The binder covers a mixed surface on the YdhG-like domain-containing protein from Marinifilum: strands bearing aromatic and aliphatic side chains, loops with several basic residues, and an aromatic helical segment.

Target: MDKVEEYIYNCEGEQQEILLQLHNLLLSFPHVVAKFKYKVPFYYRKSWVCYLLANKNGTVELSFTRARELADDFKILDFKDRKMVASVSLSKPCDINNNIVDIIQEALILDDTVPYTKKWFGKDKK

Starting minibinder, 66 residues: MDKENLIELKILLQMPIIDDPEEMAEIVQEYVPGGELGETIADLFASEEIQEAKEKAIDEIMKYLQ

The predicted pose of the binder on its target:
Amino acid sequence: MDKVEEYIYNCEGEQQEILLQLHNLLLSFPHVVAKFKYKVPFYYRKSWVCYLLANKNGTVELSFTRARELADDFKILDFKDRKMVASVSLSKPCDINNNIVDIIQEALILDDTVPYTKKWFGKDKK
Amino acid sequence: MDKENLIELKILLQMPIIDDPEEMAEIVQEYVPGGELGETIADLFASEEIQEAKEKAIDEIMKYLQ
């Protein structure tokens, strides 16, 4: 059993169901792979797209690594005090709705069309 | 110095589950193994509160790439 699957199965109840549904949804997109890094499942296509975090209160965070580059129409994303990363907090499996699918699709389009390092216009390292 | 490694480190600095300065210092060594930037970031985690260290480390990475 890989470490991502182990992470999901170590959770219980609705939290496990949320994790499993998000995992299967993300992997349903072409060429998306899951890797266990830094204690959580990360999801990649060309680069880092998002990760999942199981909170002790039973919610799941779906966190997008390039969230500030997404359209602001996704008001459910919460940056808190972070510069690049924003999350949606899911409490029940039914919270996985078309808005969640839409955000994932936009994050994958961003990954395909805007190079991960494009925003860094600084000097090359010598 | 790999720009991809620095971008990944910036993401990791924003993850709430990494809240131990020593664990963060080990991660920094993985992404910036040696050099002045790596030592500067490690010093931040040794001398600052974890959230302040994270914020200053992000700023140092950004300055380095400018």

The binder's first helix and the following loop supply most of the starting interface, with help from helices 2 and 4. However plausible, all structures and binding effects here are computed, not measured. Each mutant is made from and compared with the best design so far, the reference, which changes only when a mutant improves on it.

## Mutant 1

Relative to the starting design, glutamate 4 to serine with glutamate 23 to glutamine weakens the predicted association. Binder Glu4 lies against target Tyr116, and binder Glu23 forms a salt bridge with target Lys39. Losing that charge pair might matter, but the mutant cannot be placed reliably, so the cause stays open.

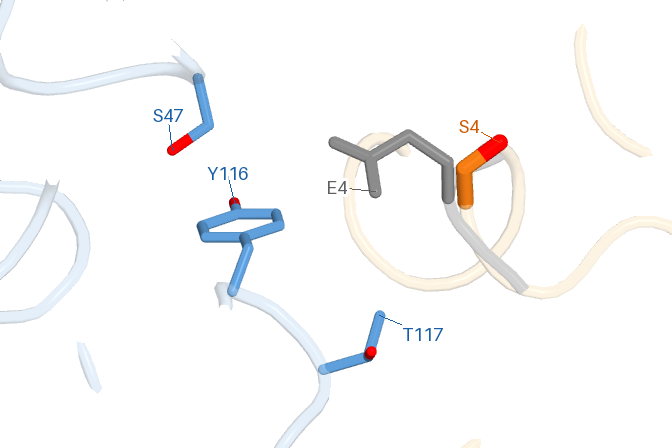
Glutamate 4 to serine, overlaid on the reference pose near target Ser47, Tyr116 and Thr117, with the old side chain gray, the new orange and target residues blue. Each close-up shows one of several predicted models, with close polar atoms joined by dashes; the description keeps to bonds found in a majority of the models.

## Mutant 2

Here's what isoleucine 7 to phenylalanine with isoleucine 58 to glutamine does: it raises predicted affinity. Binder Ile7 meets target Tyr116 and Trp120, whereas the phenylalanine keeps only Tyr116 in this model. Position 58 just grazes target Lys83 either way. A ring may suit this aromatic patch, though the contacts don't explain the gain. Both edits carry forward.

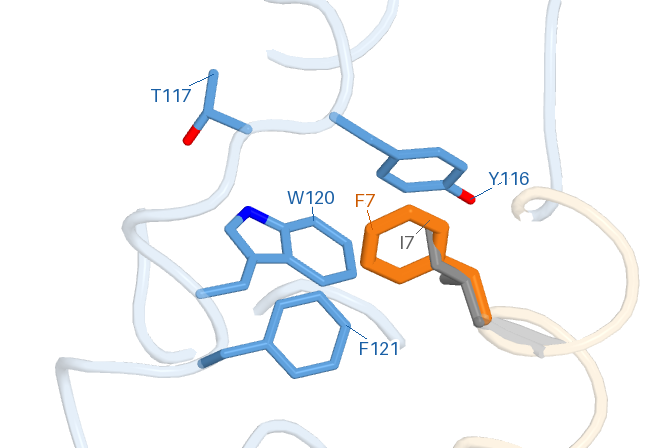
Isoleucine 7 to phenylalanine, beside target Tyr116, Thr117, Trp120 and Phe121.

## Mutant 3

If we change lysine 10 to isoleucine, glutamine 14 to glutamate and isoleucine 18 to leucine, the binder is expected to bind more strongly. Position 10 adds target Phe121 to its Met84 contact, and position 18 adds target Lys39 to Tyr38. Binder Glu14 keeps the hydrogen bonds to the target backbone at Lys83, Met84 and Val85, a basic loop that should suit a carboxylate. Binder Asp59 loses its salt bridge to target Lys83. No edit can be credited alone, and all enter the reference.

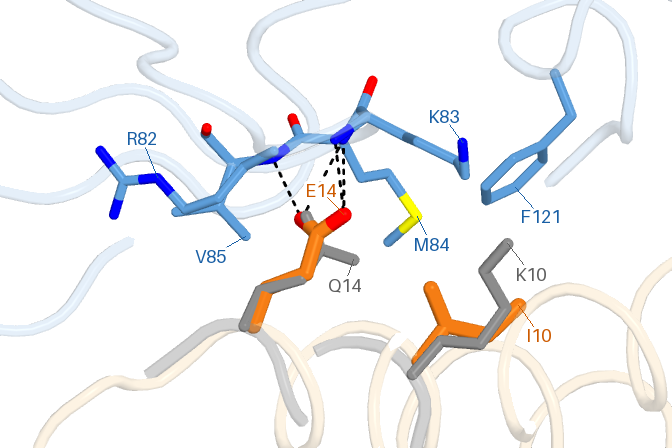
Glutamine 14 to glutamate and lysine 10 to isoleucine, with target Arg82 through Val85 and Phe121.

## Mutant 4

Grafting phenylalanine 7 to isoleucine and glutamate 14 to glutamine onto the reference leaves its modelled grip about the same. Binder Ile7 touches target Tyr116 and Phe121, binder Gln14 retains the loop hydrogen bonds, and binder Asp59 regains its salt bridge. Both original residues seem adequate in this background, though opposing effects could cancel. The reference stays.

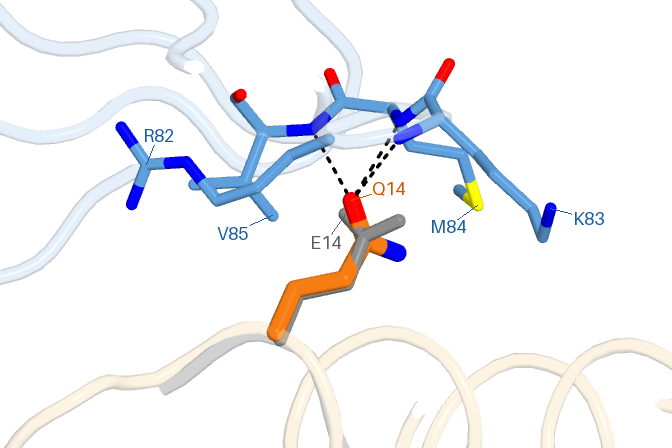
Glutamate 14 to glutamine, against target Arg82 through Val85.

## Mutant 5

With glutamate 49 to proline and glutamate 60 to alanine, the binder is a comparable predicted hit. Neither position, in a loop and helix 4 respectively, holds a lasting contact with the target before or after, which probably explains the tolerance. Neither edit is kept.

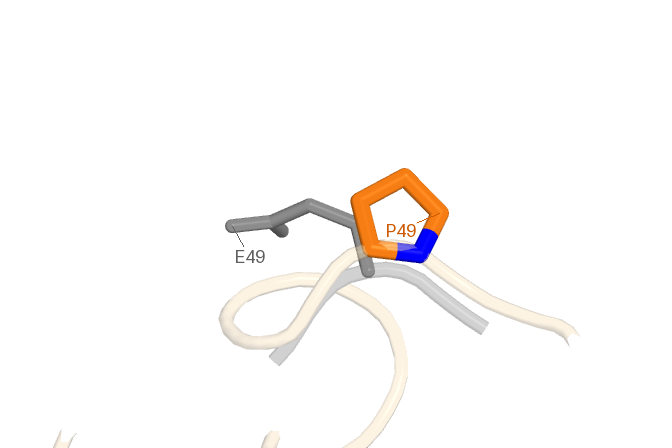
Glutamate 49 to proline, with no target residue near enough to draw.

## Mutant 6

In helix 1, isoleucine 11 to leucine with leucine 12 to lysine greatly weakens predicted binding. Binder Ile11 rests on target Trp48 and Thr65, and binder Leu12 on target Tyr38 and Trp48. The mutant has no trustworthy pose. A charge between aromatic rings is a likely problem, but the altered branching at 11 could also contribute.

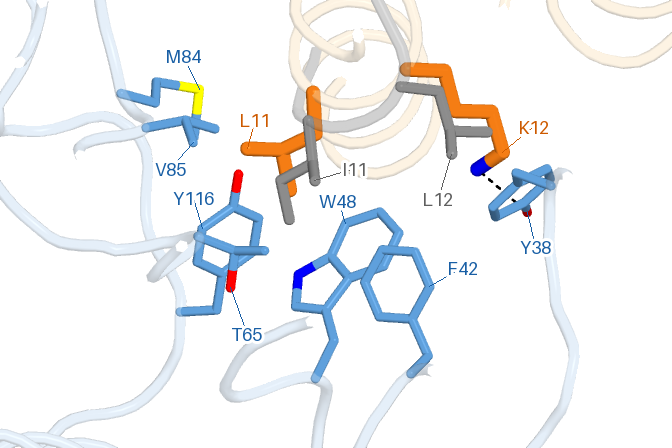
Isoleucine 11 to leucine and leucine 12 to lysine, among target residues including Tyr38, Trp48 and Thr65.

## Mutant 7

Relative to the reference, methionine 15 to leucine, methionine 62 to lysine and glutamine 66 to aspartate weaken the computed association. Binder Leu15 keeps target Phe42 and Tyr51 and adds Val40. Position 62 largely lets go of target Phe121, while position 66 stays uninvolved. Replacing nonpolar packing with a charge at 62 may be the cost, although leucine could also fit less well than the flexible methionine.

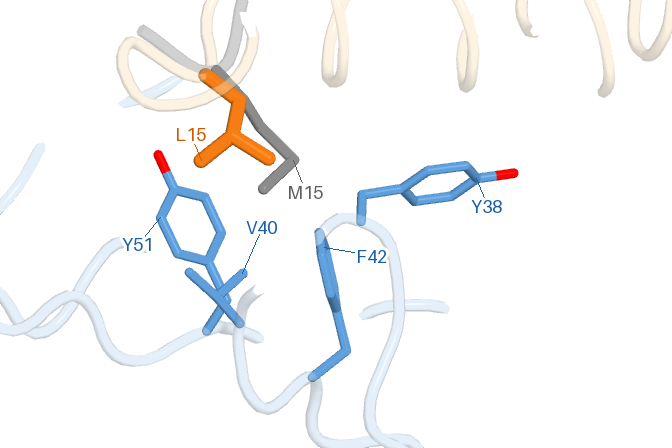
Methionine 15 to leucine, with target Tyr38, Val40, Phe42 and Tyr51.

## Mutant 8

The effect of glutamate 55 to glutamine with glutamine 58 to valine is to raise predicted affinity. In helix 4, position 55 goes from no stable contact to a hydrogen bond with target Asp81, plausibly because an amide can donate where a carboxylate would be repelled. Position 58 gives up its glancing contact with target Lys83, and binder Asp59 again pairs with that lysine. The two edits carry forward together.

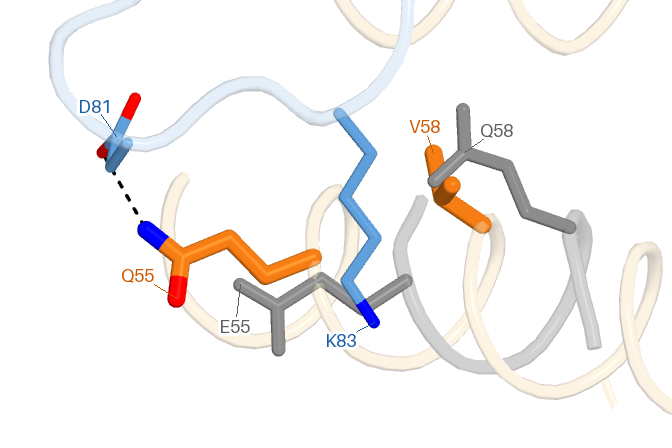
Glutamate 55 to glutamine and glutamine 58 to valine, near target Asp81 and Lys83.

## Mutant 9

If we change lysine 3 to isoleucine, glutamate 4 to lysine and glutamate 30 to glutamine, the binder is predicted to bind far less strongly. Position 3 loses its packing against target Phe121 and its salt bridge to Asp124. The binder docks differently, with position 4 moving from target Thr117 to Arg82, close to the like charge of Lys80, and position 30 from target Tyr38 to Lys83 and Phe121. The original N-terminal charges may help set the orientation.

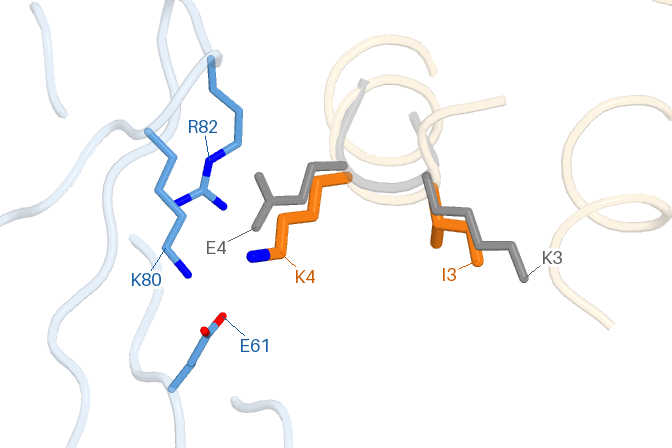
Glutamate 4 to lysine and lysine 3 to isoleucine, with the binders superposed near target Glu61, Lys80 and Arg82.

## Mutant 10

Introducing isoleucine 11 to asparagine, glutamate 14 to methionine and isoleucine 17 to valine sharply loosens the predicted grip. No dependable pose emerges, so we can only reason from the reference. Position 11 turns polar against target Trp48 and Val85, position 14 loses the carboxylate suited to the target loop, and position 17 shrinks beside target Lys39 and Leu53. Any of these could hurt.

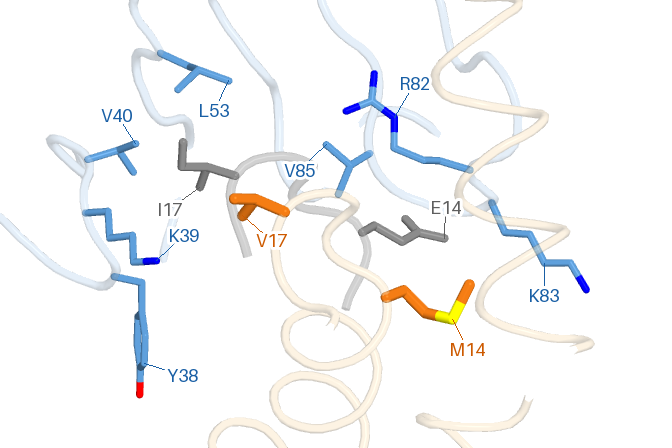
Glutamate 14 to methionine and isoleucine 17 to valine, overlaid on the reference pose near target Lys39, Leu53, Arg82 and Val85.

## Mutant 11

With glutamate 8 to leucine, glutamate 23 to methionine and glutamate 30 to aspartate, the binder is computed to be on a par with the reference. Position 8 keeps target Trp48 and adds Tyr116, while position 30 loses a marginal touch on target Tyr38. Position 23 trades its salt bridge with target Lys39 for packing, so that charge pair appears replaceable here. The edits are not retained.

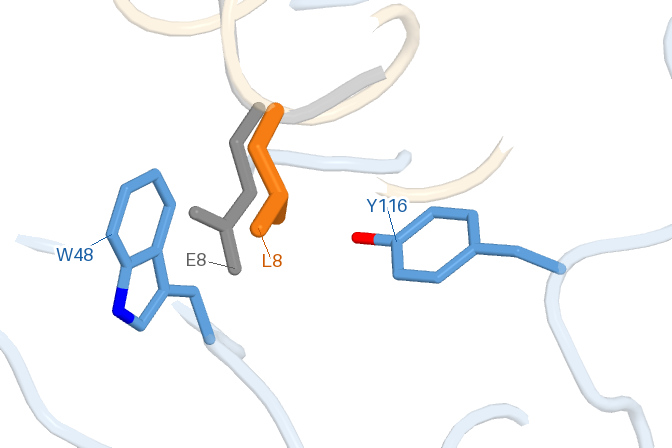
Glutamate 8 to leucine, beside target Trp48 and Tyr116.

## Mutant 12

In helix 1 and the next loop, glutamate 4 to lysine, glutamate 14 to asparagine and proline 16 to isoleucine severely weaken modelled binding. The pose changes: position 14 leaves the basic target loop for Tyr38 and Trp48, and position 16 moves from the vicinity of target Tyr51 to Tyr116. Binder Lys4 ends up on target Arg82, as in mutant 9, which makes that charge reversal suspect without isolating it.

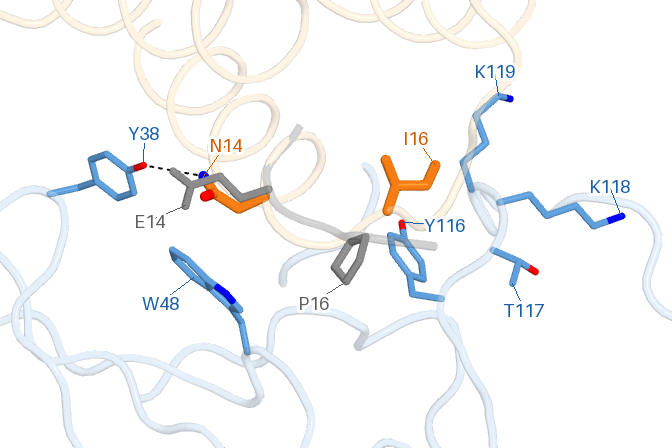
Glutamate 14 to asparagine and proline 16 to isoleucine, with the binders superposed near target Tyr38, Trp48 and Tyr116 through Lys119.

## Mutant 13

Compared with the reference, phenylalanine 7 to proline, isoleucine 17 to tryptophan and aspartate 59 to asparagine give a much weaker predicted association. Proline abandons the target's aromatic patch and probably distorts helix 1. The bulky tryptophan keeps target Leu53 and reaches Val40 and Tyr51, but the binder shifts. Its Glu14 loses the hydrogen bonds to target Met84 and Val85, and position 59 loses its salt bridge.

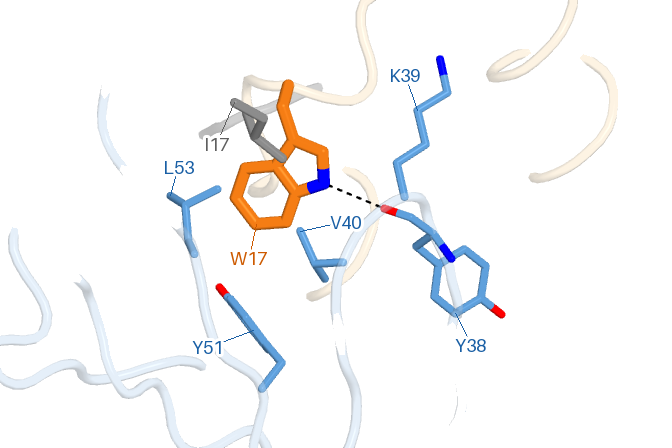
Isoleucine 17 to tryptophan, with target Tyr38, Lys39, Val40, Tyr51 and Leu53.

## Mutant 14

Here's what glutamate 4 to alanine, glutamate 14 to aspartate and leucine 65 to valine do: they lower predicted affinity steeply. Binder Asp14 still hydrogen-bonds to the target loop but no longer packs against Met84. Position 4 loses target Thr117, and position 65 moves from target Phe121 to Trp120. Shorter side chains may fit more loosely, though these modest changes hardly explain so large a drop.

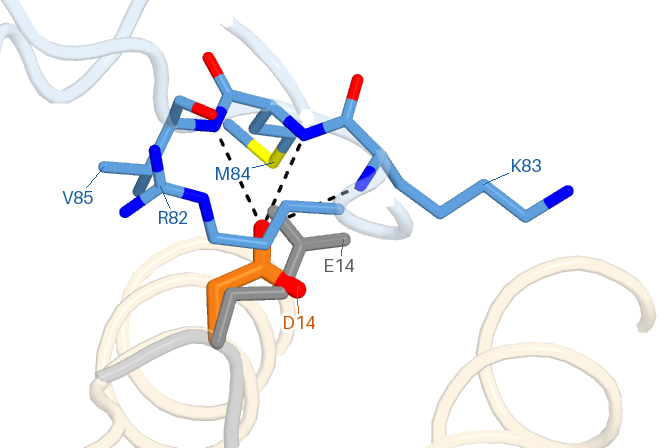
Glutamate 14 to aspartate, against target Arg82 through Val85.

## Mutant 15

If we change lysine 3 to arginine and isoleucine 17 to glutamate, much weaker binding is expected. Despite keeping the charge, binder Arg3 loses target Asp124 and Phe121, making only a backbone hydrogen bond to target Lys118. Binder Glu17 loses target Lys39 and sets a charged side chain against nonpolar Leu53, probably a poor match. Binder Phe7 also slips off target Trp120.

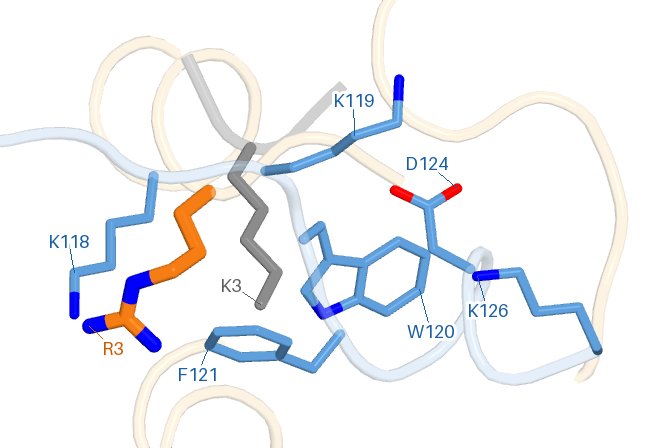
Lysine 3 to arginine, near target residues including Lys118, Phe121 and Asp124.

## Mutant 16

Grafting phenylalanine 7 to leucine and glutamate 14 to glycine onto the reference greatly loosens its computed grip. In this reference, binder Phe7 spans target Met84, Tyr116, Thr117, Trp120 and Phe121, whereas leucine reaches only Tyr116 and Phe121. Glycine forfeits the loop hydrogen bonds and may destabilize the helix. Since isoleucine at 7 is tolerated in mutant 4, I suspect glycine more.

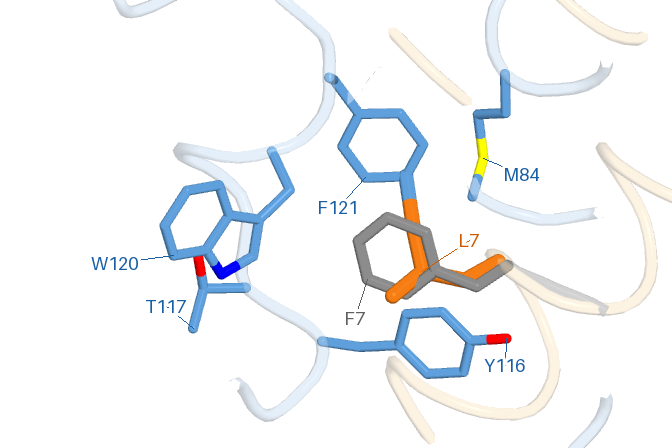
Phenylalanine 7 to leucine, with target Met84, Tyr116, Thr117, Trp120 and Phe121.

## Mutant 17

With phenylalanine 7 to serine and leucine 65 to phenylalanine, the binder is a far weaker predicted hit. Serine replaces the ring's broad packing with a hydrogen bond to target Trp120, and position 65 moves from target Phe121 to Trp120. Apparently neither makes up for the nonpolar bulk lost at 7.

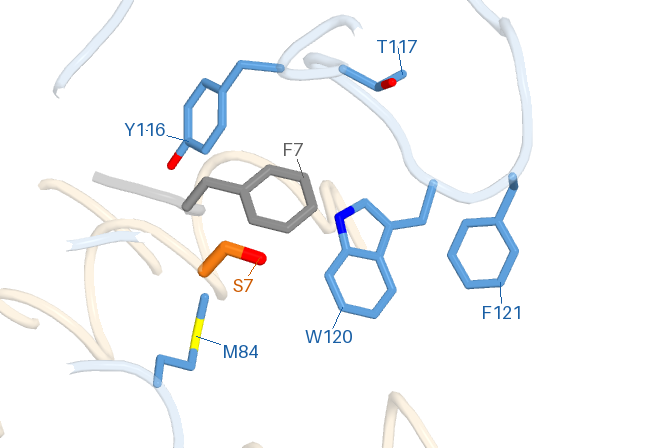
Phenylalanine 7 to serine, with target Met84, Tyr116, Thr117, Trp120 and Phe121.

## Mutant 18

In the first loop and helix 2, methionine 15 to tryptophan with glutamate 23 to glutamine greatly weakens predicted binding. Tryptophan keeps target Phe42 and Tyr51 and adds Tyr38 and Val40, but binder Tyr31 loses its hydrogen bond to target Tyr38, and binder Leu18 leaves target Lys39, suggesting crowding. Position 23 loses its salt bridge too. Binder Gln23 also appears in mutant 1, so it may share the blame.

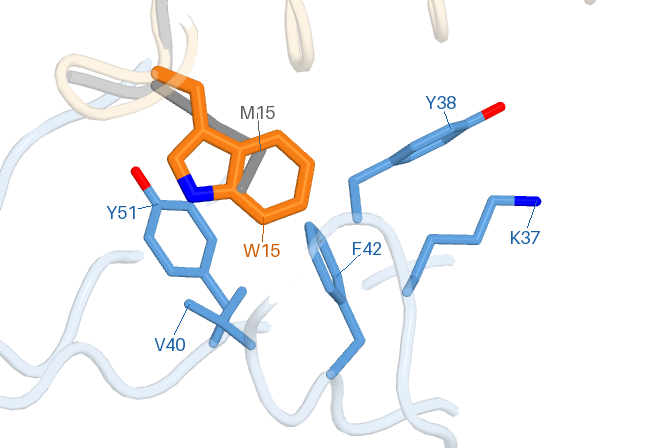
Methionine 15 to tryptophan, with target Lys37, Tyr38, Val40, Phe42 and Tyr51.

## The resulting design

The best design is mutant 8, predicted to bind far better than the start, with a confidently modelled interface. It differs from the starting binder in carrying Phe7, Ile10, Glu14, Leu18, Gln55 and Val58.

Final sequence: MDKENLFELIILLEMPILDDPEEMAEIVQEYVPGGELGETIADLFASEEIQEAKQKAVDEIMKYLQ

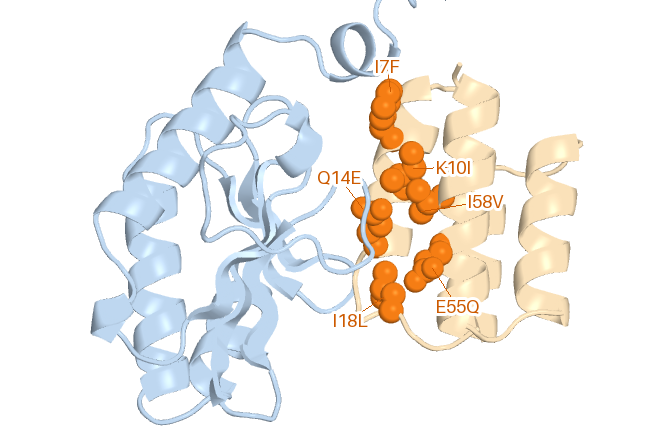
The whole final complex, target pale blue and binder pale orange, with side chains that differ from the start as orange spheres.

## What this target wants

Every mutant combines edits, so preferences at single positions are inferences. The predictions favor a nonpolar face on binder helix 1: phenylalanine or isoleucine at 7 against the target's Tyr116 patch, isoleucine at 10 against target Met84, and Ile11 and Leu12 around target Trp48. At binder position 14 they favor glutamate or glutamine, long enough to pack against the target's Lys83 to Val85 loop while hydrogen-bonding to its backbone.

In the following loop, they favor medium-sized hydrophobic residues, with binder Met15 on target Phe42 and Tyr51, Ile17 on target Leu53, and Leu18 on target Tyr38. Around the rim, binder Lys3, Gln55 and Asp59 complement target Asp124, Asp81 and Lys83, and either glutamate or methionine at 23 serves target Lys39.

The predictions disfavor designs with polar or charged residues at binder positions 11, 12 or 17, serine or proline at 7, a short or nonpolar side chain at 14, tryptophan at 15 or 17, or lysine at 4.